The binder covers a largely helical surface on an H-NS histone family protein from Burkholderia, where hydrophobic side chains lie among charged ones.

Target sequence: MTSKSYVELCAELEALQGQVEEARQAEMHQVVVEIRKRAEAYGLTAADIFGSLPRSGQRSRRAPAAVRYRDPDTGRTWSGRGRQPQWIAQAADREQYRVA

The starting binder, an 81-residue miniprotein: MQQQQQQQDDDEEEEFFKNALKNLDRLEKRIKNQPPSGESAEKQREILEFLAEIRKYFLEQYFYFQRARRRGRRRRRRRYG

Folding the sequences together gives this model.
């Protein structure tokens, strides 16, 4: 039998979808790099074009302090500056919450 | 938790391009309202064309993620059938 089974075809479809997503992300990163390089030729920065770097949970239009710690249970964040939140103060090792 | 991670990634990519489009709008207005220092109108035109090219790409990405988010992972073709 040279035909593939339904289960084999489903597995191949899932593998191909993963490859497409990887290719999409790689192409997006390449386009962002190319845009940044062309923008520099005109004296523009990446911040002028994008506002902030593409990373999860980080945005900066009016540059608040960068987030260094995040509580995964509540979604609360802390920059590492100023008053320490309760969820950080009770941790034996705050590096377990570090995100930056 | 795989669904939660992918949903969070899609939301963040959509937000990234939405903000990038806002920044392009502001930048384009600034360039149109201020002549380039010591540069010709040709240089201004080249910059505006570059920004328009970037806007097209950002719109395509924003629209793509917006559609993907509304449908989840599955799409059906709706061409007369």
């Amino acid at each position: 039998m040279t035909s593939k089974s339904y289960v084999e075809l489903c597995a191949e479809l899932e593998a191909l979808q993963g490859q497409v997503e990887e290719a999409r992300q790689a192409e997006m990163h390449q386009v962002v790099v190319e845009i940044r390089k062309r923008a520099e030729a005109y004296g523009l920065t990446a911040a002028d074009i994008f506002g902030s770097l593409p990373r999860s949970g980080q945005r900066s239009r009016r540059a608040p302090a960068a987030v260094r710690y995040r509580d995964p249970d509540t979604g609360r964040t802390w920059s590492g500056r100023g008053r320490q939140p309760q969820w950080i103060a009770q941790a034996a090792d705050r590096e377990q919450y570090r995100v930056a | 938790m795989q669904q939660q991670q992918q949903q969070q990634d899609d939301d963040e990519e959509e937000e990234f391009f939405k903000n990038a489009l806002k920044n392009l709008d502001r930048l384009e207005k600034r360039i149109k309202n201020q002549p380039p220092s010591g540069e010709s109108a040709e240089k201004q035109r080249e910059i505006l064309e570059f920004l328009a090219e970037i806007r097209k790409y950002f719109l395509e990405q924003y629209f793509y993620f917006q559609r993907a988010r509304r449908r989840g992972r599955r799409r059906r073709r709706r061409r007369y059938g």

The binder's first helix sets F16 and A20 against target F50, F17 against target M28, and L27 against target L44 and D48. Its second helix runs along target R24, V31, I35, R38 and Y42. Every structure here, and every gain, loss or tie in binding, is a computational estimate rather than a measurement. Each variant is built on the best design so far and compared with it.

## Three neighbors on the first helix

Does combining E15L, F16I and F17L gain or lose predicted affinity? It loses affinity, and the starting design stays.

Binder E15 has no steady contact, but F16 and F17 rest on target F50 and M28. The variant has no reliable pose, so its contacts cannot be read. Smaller aliphatic side chains may fail to replace the two broad rings.

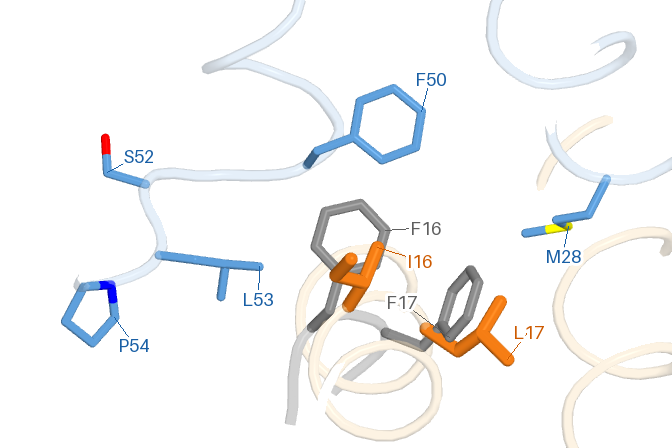
F16I and F17L near target M28 and F50, with old side chains in gray, new ones in orange and target residues in blue. Dashes in these pictures mark polar contacts in a single prediction; some don't hold up in repeat predictions, and the text doesn't count them.

## Positions 20 and 47

What happens to modelled binding with A20I and I47Q? It improves, and both edits carry forward.

Isoleucine offers target F50 more hydrophobic surface than alanine did. Binder position 47 goes from leaning on target Y42 to hydrogen bonding with its backbone. Binder N23 also gains a backbone hydrogen bond to target I49 and packs against it, while I54 and F58 lose touch with that residue. Either edit could be responsible.

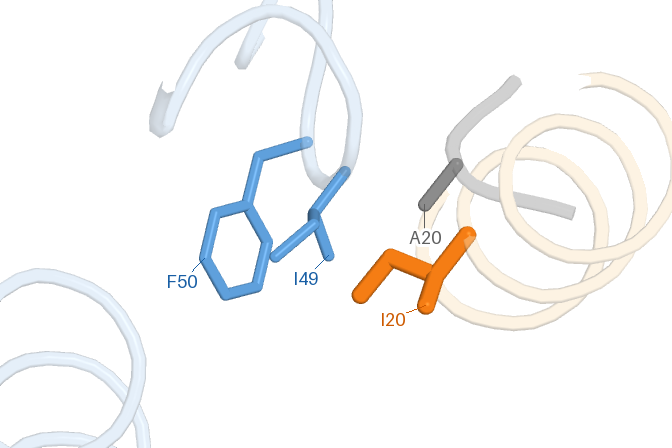
A20I beside target I49 and F50.

## Positions 2 and 46

Is Q2E with E46L a predicted gain, a loss or neutral? It is neutral, and neither edit is kept.

Binder position 2 makes no lasting contact in either form. At 46, leucine lies against target Y42 just as glutamate did, so removing the charge appears to matter little here.

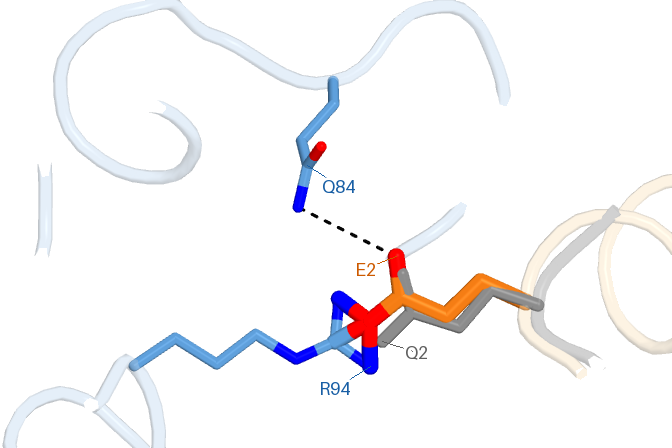
Q2E with target Q84 and R94, the old binder overlaid on the new pose.

## Two loop sites and a tyrosine

Do M1S, Q34P and Y64H improve computed binding? Yes, by a large margin, and this becomes the best design so far.

Neither binder loop position, 1 or 34, holds on to the target before or after. Y64 has no steady contact by this stage, and histidine only grazes target E21 and R24. Elsewhere, binder F58 reaches target V32, A68 settles against target E21, and E13 is no longer close to that like charge. The benefit may be indirect, through a better seating of the helices, but no single edit can claim it.

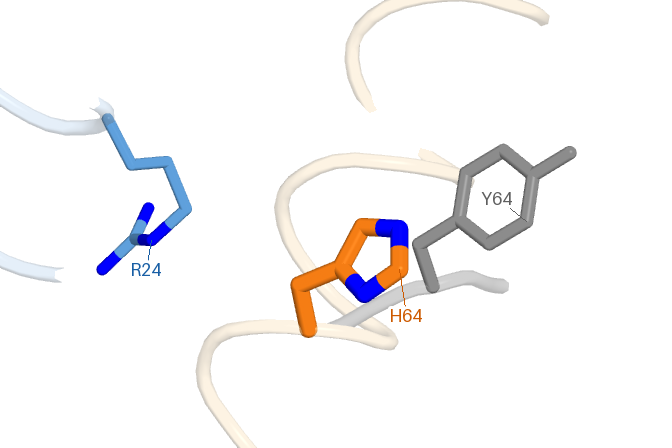
Y64H beside target R24.

## Positions 20, 24 and 30

What is the expected outcome of I20V, L24V and R30E? Binding is probably unchanged, so the edits are dropped.

Valine at 20 still meets target F50. Binder position 24 loses its faint touch on target I49, and reversing the charge at 30 removes a salt bridge to target D48. New packing, including binder F16 on target F50 and I54 on target I49, may compensate, or the bridge may simply contribute little.

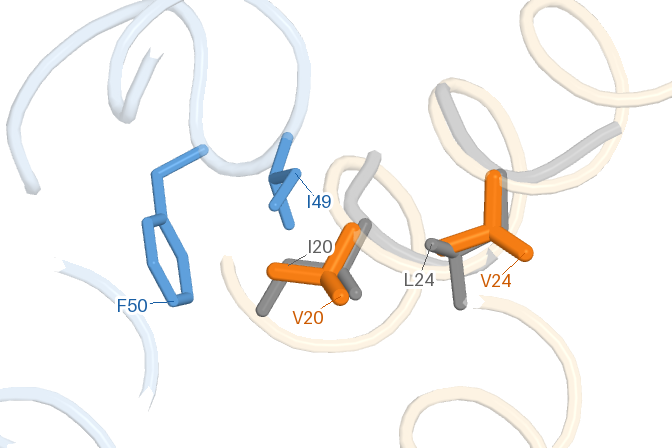
I20V and L24V beside target I49 and F50.

## Along the second helix

Do E46L, F50R and A68K strengthen predicted binding? No, it gets much weaker, and the variant is set aside.

No dependable pose emerges. In the best design so far, binder F50 nestles among target R38, A39, Y42 and L44, and A68 sits against target E21. Arginine at 50 would bring charge into a mostly nonpolar site beside another arginine, and lysine at 68 may be too long. Both are likelier culprits than E46L, which kept its Y42 contact in an earlier neutral variant.

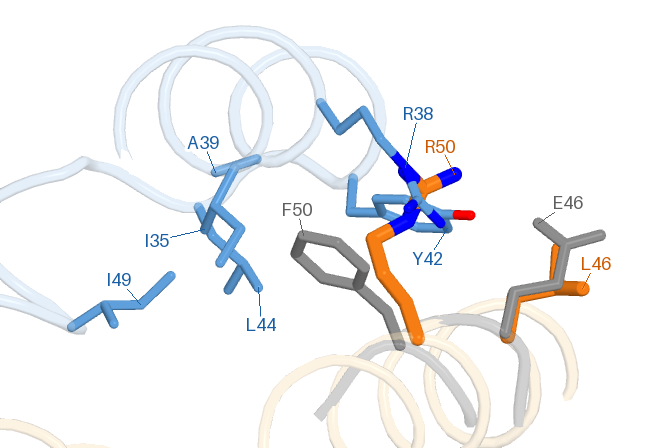
F50R and E46L near target R38, A39, Y42 and L44, with the variant overlaid on the earlier design's pose.

## Two phenylalanines

Does the F16M and F65Q variant gain or lose affinity in the model? It loses affinity and is not kept.

Methionine only brushes target M28, where binder F16 packed, and glutamine gives up F65's light contact with target R24. The pose shifts, taking binder F58 off target M28 and V32 and returning E13 to the like-charged target E21. The two rings may help hold the helices in register.

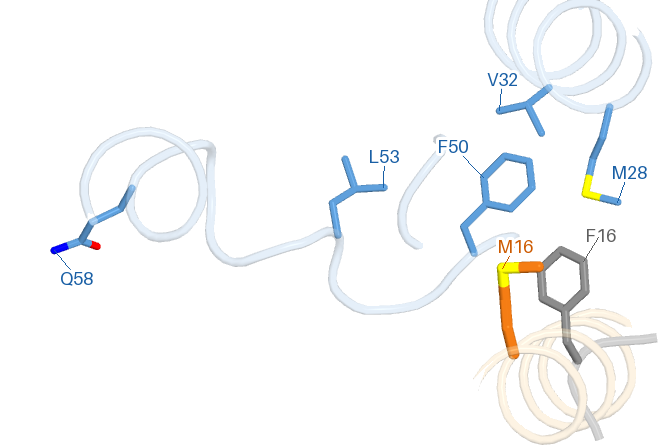
F16M near target M28, V32 and F50.

## Positions 13, 27 and 46

What happens to predicted binding if we go with E13M, L27I and E46Q? Very little, and the best design so far stands.

Binder position 13 trades a salt bridge to target R24 and a hydrogen bond to target Q25 for packing on target M28. Isoleucine at 27 keeps target D48 but exchanges L44 for I49, and Q46 stays on target Y42. Binder R71 gains a salt bridge to target E21. These exchanges seem to balance.

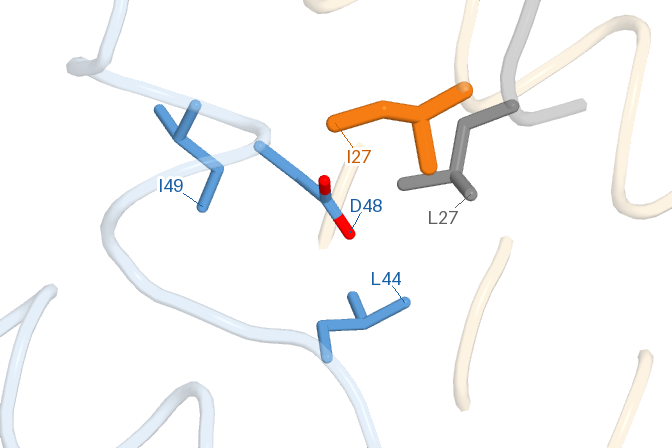
L27I beside target L44, D48 and I49.

## Positions 16 and 23

Would F16L with N23Y count as a computed gain, a loss or a tie? It is a large loss, and both edits are discarded.

Leucine at 16 no longer holds target M28. Tyrosine at 23 lies against target F50 and G51, giving up asparagine's packing and backbone hydrogen bond at target I49. A small amide can pair with a backbone in ways that a bulky ring may not, though the two edits cannot be separated.

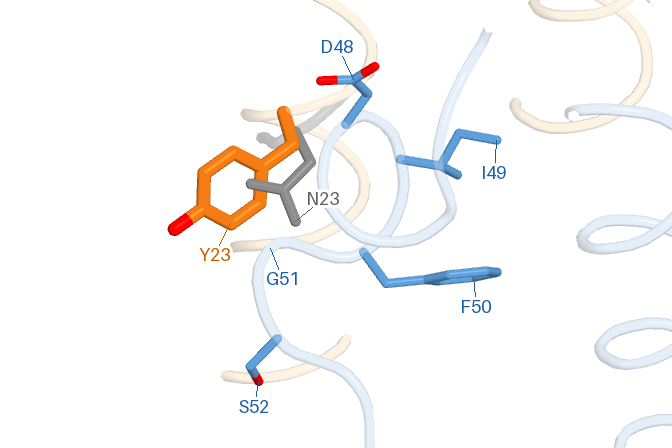
N23Y beside target I49, F50 and G51.

## Charges on the first helix

Do E12Y, E15K and L24K improve modelled binding? No, they make it far worse and are left behind.

Binder position 12 moves from glancing contacts with target G57, Q58 and R61 to packing on target P54. Position 15 stays clear of the target, and lysine at 24 loses leucine's slight contact with target I49. Binder N23 also loses its hold on I49, and A68 leaves target E21. Since valine at 24 was tolerated, a charge there may disturb its neighbors more than a trim does.

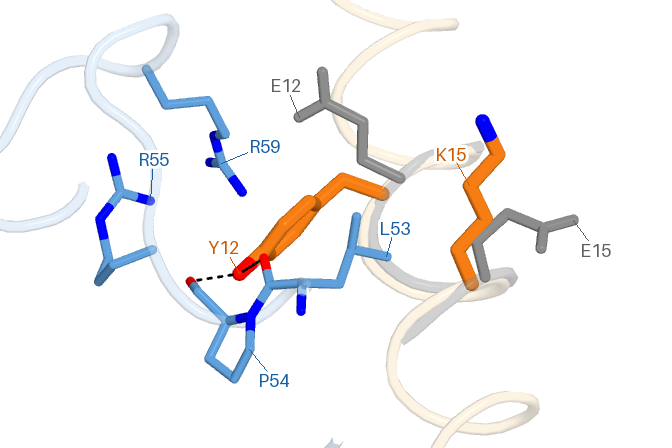
E12Y and E15K near target L53, P54, R55 and R59, the old binder overlaid on the new pose.

## Positions 53, 58 and 75

What should we expect from E53L, F58L and R75Q? Probably much weaker binding, so none is retained.

Leucine at 53 cannot form glutamate's salt bridge with target R38. Binder F58 spans target M28, V32, I35 and F50, whereas leucine reaches only M28. Glutamine at 75 keeps the hydrogen bond to target Q17 but loses target E14. Any of these could hurt, and the emptier hydrophobic patch is a plausible cause.

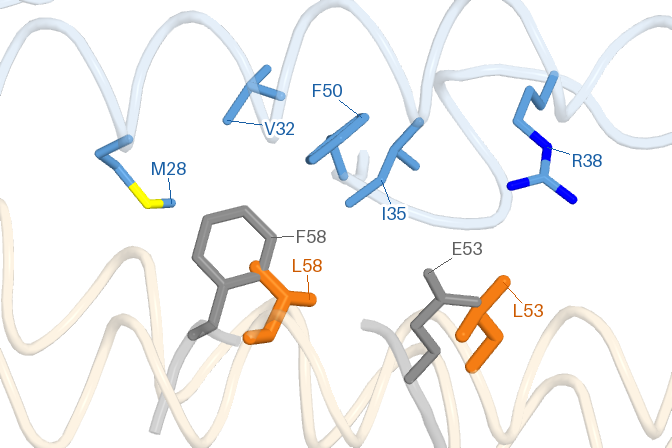
F58L and E53L with target M28, V32, I35, R38 and F50.

## Positions 9, 15 and 27

Do D9N, E15Y and L27Y strengthen computed binding? No, it stays about the same, and nothing is carried forward.

Asparagine at 9 loses the salt bridge to target R61, and position 15 remains out of contact. Tyrosine at 27 keeps target L44 and D48, adding I49 and a hydrogen bond to the backbone of target T45. There seems to be room for a ring here, although the extra contacts bring no net gain in this combination.

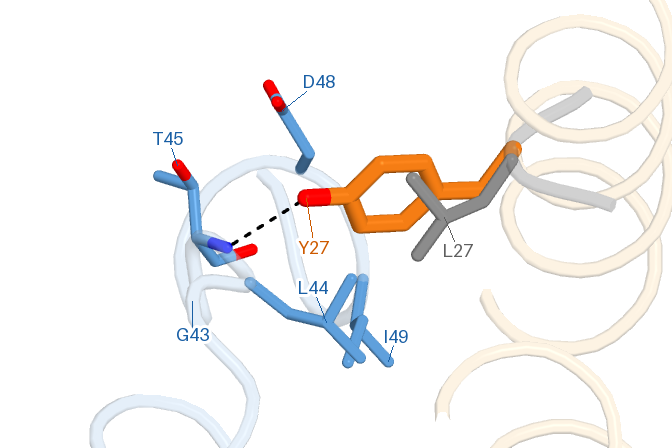
L27Y beside target L44, T45, D48 and I49.

## Positions 15, 46 and 65

Does combining E15R, E46L and F65W gain or lose predicted affinity? It gains affinity and becomes the best design so far.

Binder R15 has no steady partner, L46 rests on target Y42 as glutamate did, and W65 skims target E21 as well as the R24 that phenylalanine grazed. Binder E13 loses its salt bridge to R24. These contacts do not explain the gain, and E46L has already appeared in a tie and a loss.

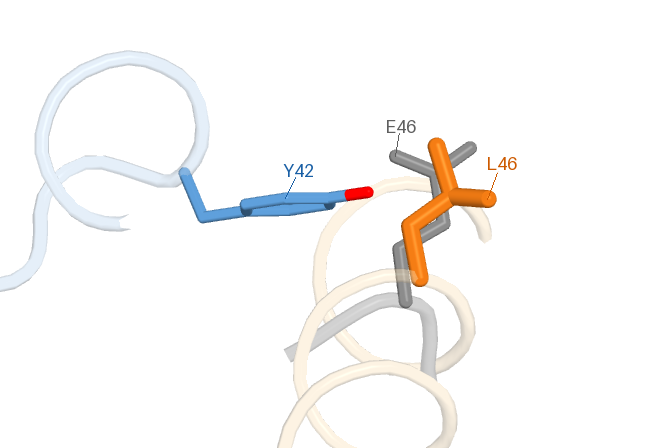
E46L beside target Y42.

## Positions 5 and 68

What happens to modelled binding with Q5R and A68V? It gets much weaker, and both edits are rejected.

Binder position 5 has no lasting contact either way. Valine at 68 makes less contact with target E21 than the smaller alanine, while binder R71 and R75 lose their packing on target Q17 and E14. A branched side chain may prop this end of the helix away from the target.

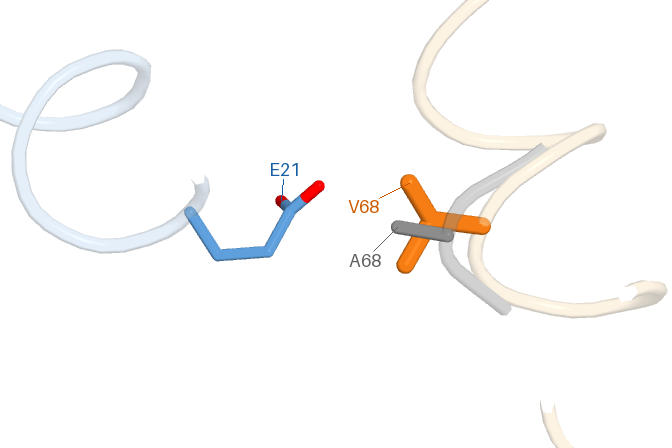
A68V beside target E21.

## Positions 11, 56 and 65

Is the D11E, K56A and W65Q variant a predicted gain, a loss or neutral? It is a loss, so the best design so far remains.

Binder positions 11 and 56 have no steady contacts before or after, and glutamine at 65 loses tryptophan's light touch on target E21 and R24. Binder E13 regains its bridge to R24, but F16, Q47 and F58 lose packing on target M28, Y42 and V32, respectively. The ring may matter more than its sparse contacts suggest.

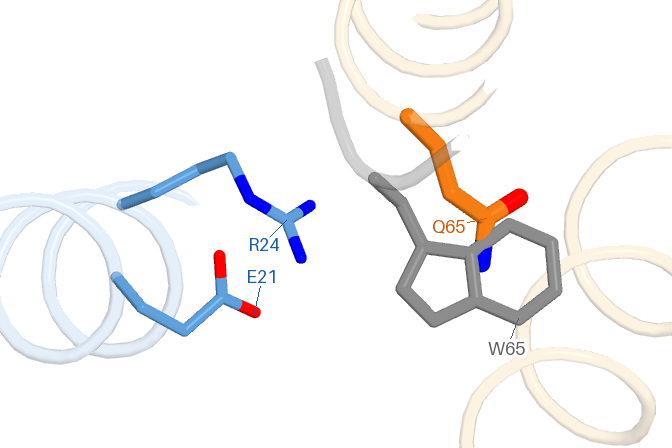
W65Q beside target E21 and R24.

## Positions 17, 54 and 65

Do F17L, I54V and W65Q improve computed binding? No, they make it worse and are not adopted.

Leucine at 17 only grazes target M28, and binder F16 loses that contact too. Valine at 54 still meets target I35, while Q65 keeps just a faint contact with target R24. Thinner coverage of M28 and the missing ring at 65 both echo earlier losses.

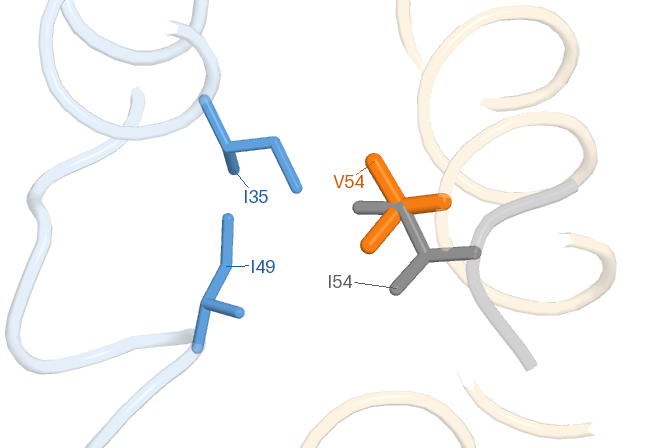
I54V beside target I35 and I49.

## The design and its target

The overall best design carries M1S, E15R, A20I, Q34P, E46L, I47Q, Y64H and F65W. It is predicted to bind far better than the start, with a confidently modelled interface.

Final sequence: SQQQQQQQDDDEEERFFKNILKNLDRLEKRIKNPPPSGESAEKQRLQLEFLAEIRKYFLEQYFHWQRARRRGRRRRRRRYG

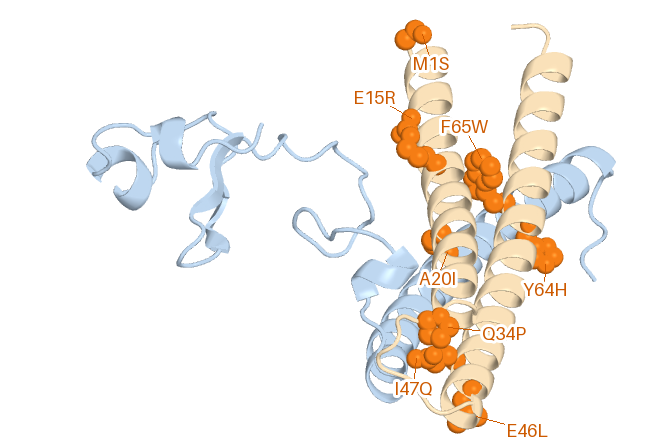
The final complex, with the target in pale blue, the binder in pale orange and side chains that differ from the start as orange spheres.

The predictions favor aromatic coverage of the target's hydrophobic patches: binder F16, F17, Y57 and F58 around target M28, and binder F50 beside target Y42 and L44. Aliphatic side chains at binder 20 and 54 meet target F50 and I35, while position 27 accommodates leucine, isoleucine or tyrosine near target D48.

Around this core, the models favor amides at binder 23 and 47 for hydrogen bonds to the target backbone, a small alanine at 68 and a ring at 65. Binder E53 complements target R38, and R71, R75 and R79 meet target Q17 and E14. The salt bridges from binder 9, 13 and 30 look more expendable.

Because edits always come in groups, the warnings are inferences. The predictions argue against replacing the rings at binder 16, 17, 58 or 65 with slimmer side chains, placing positive charge at 24 or 50, and adding bulk at 23 or 68.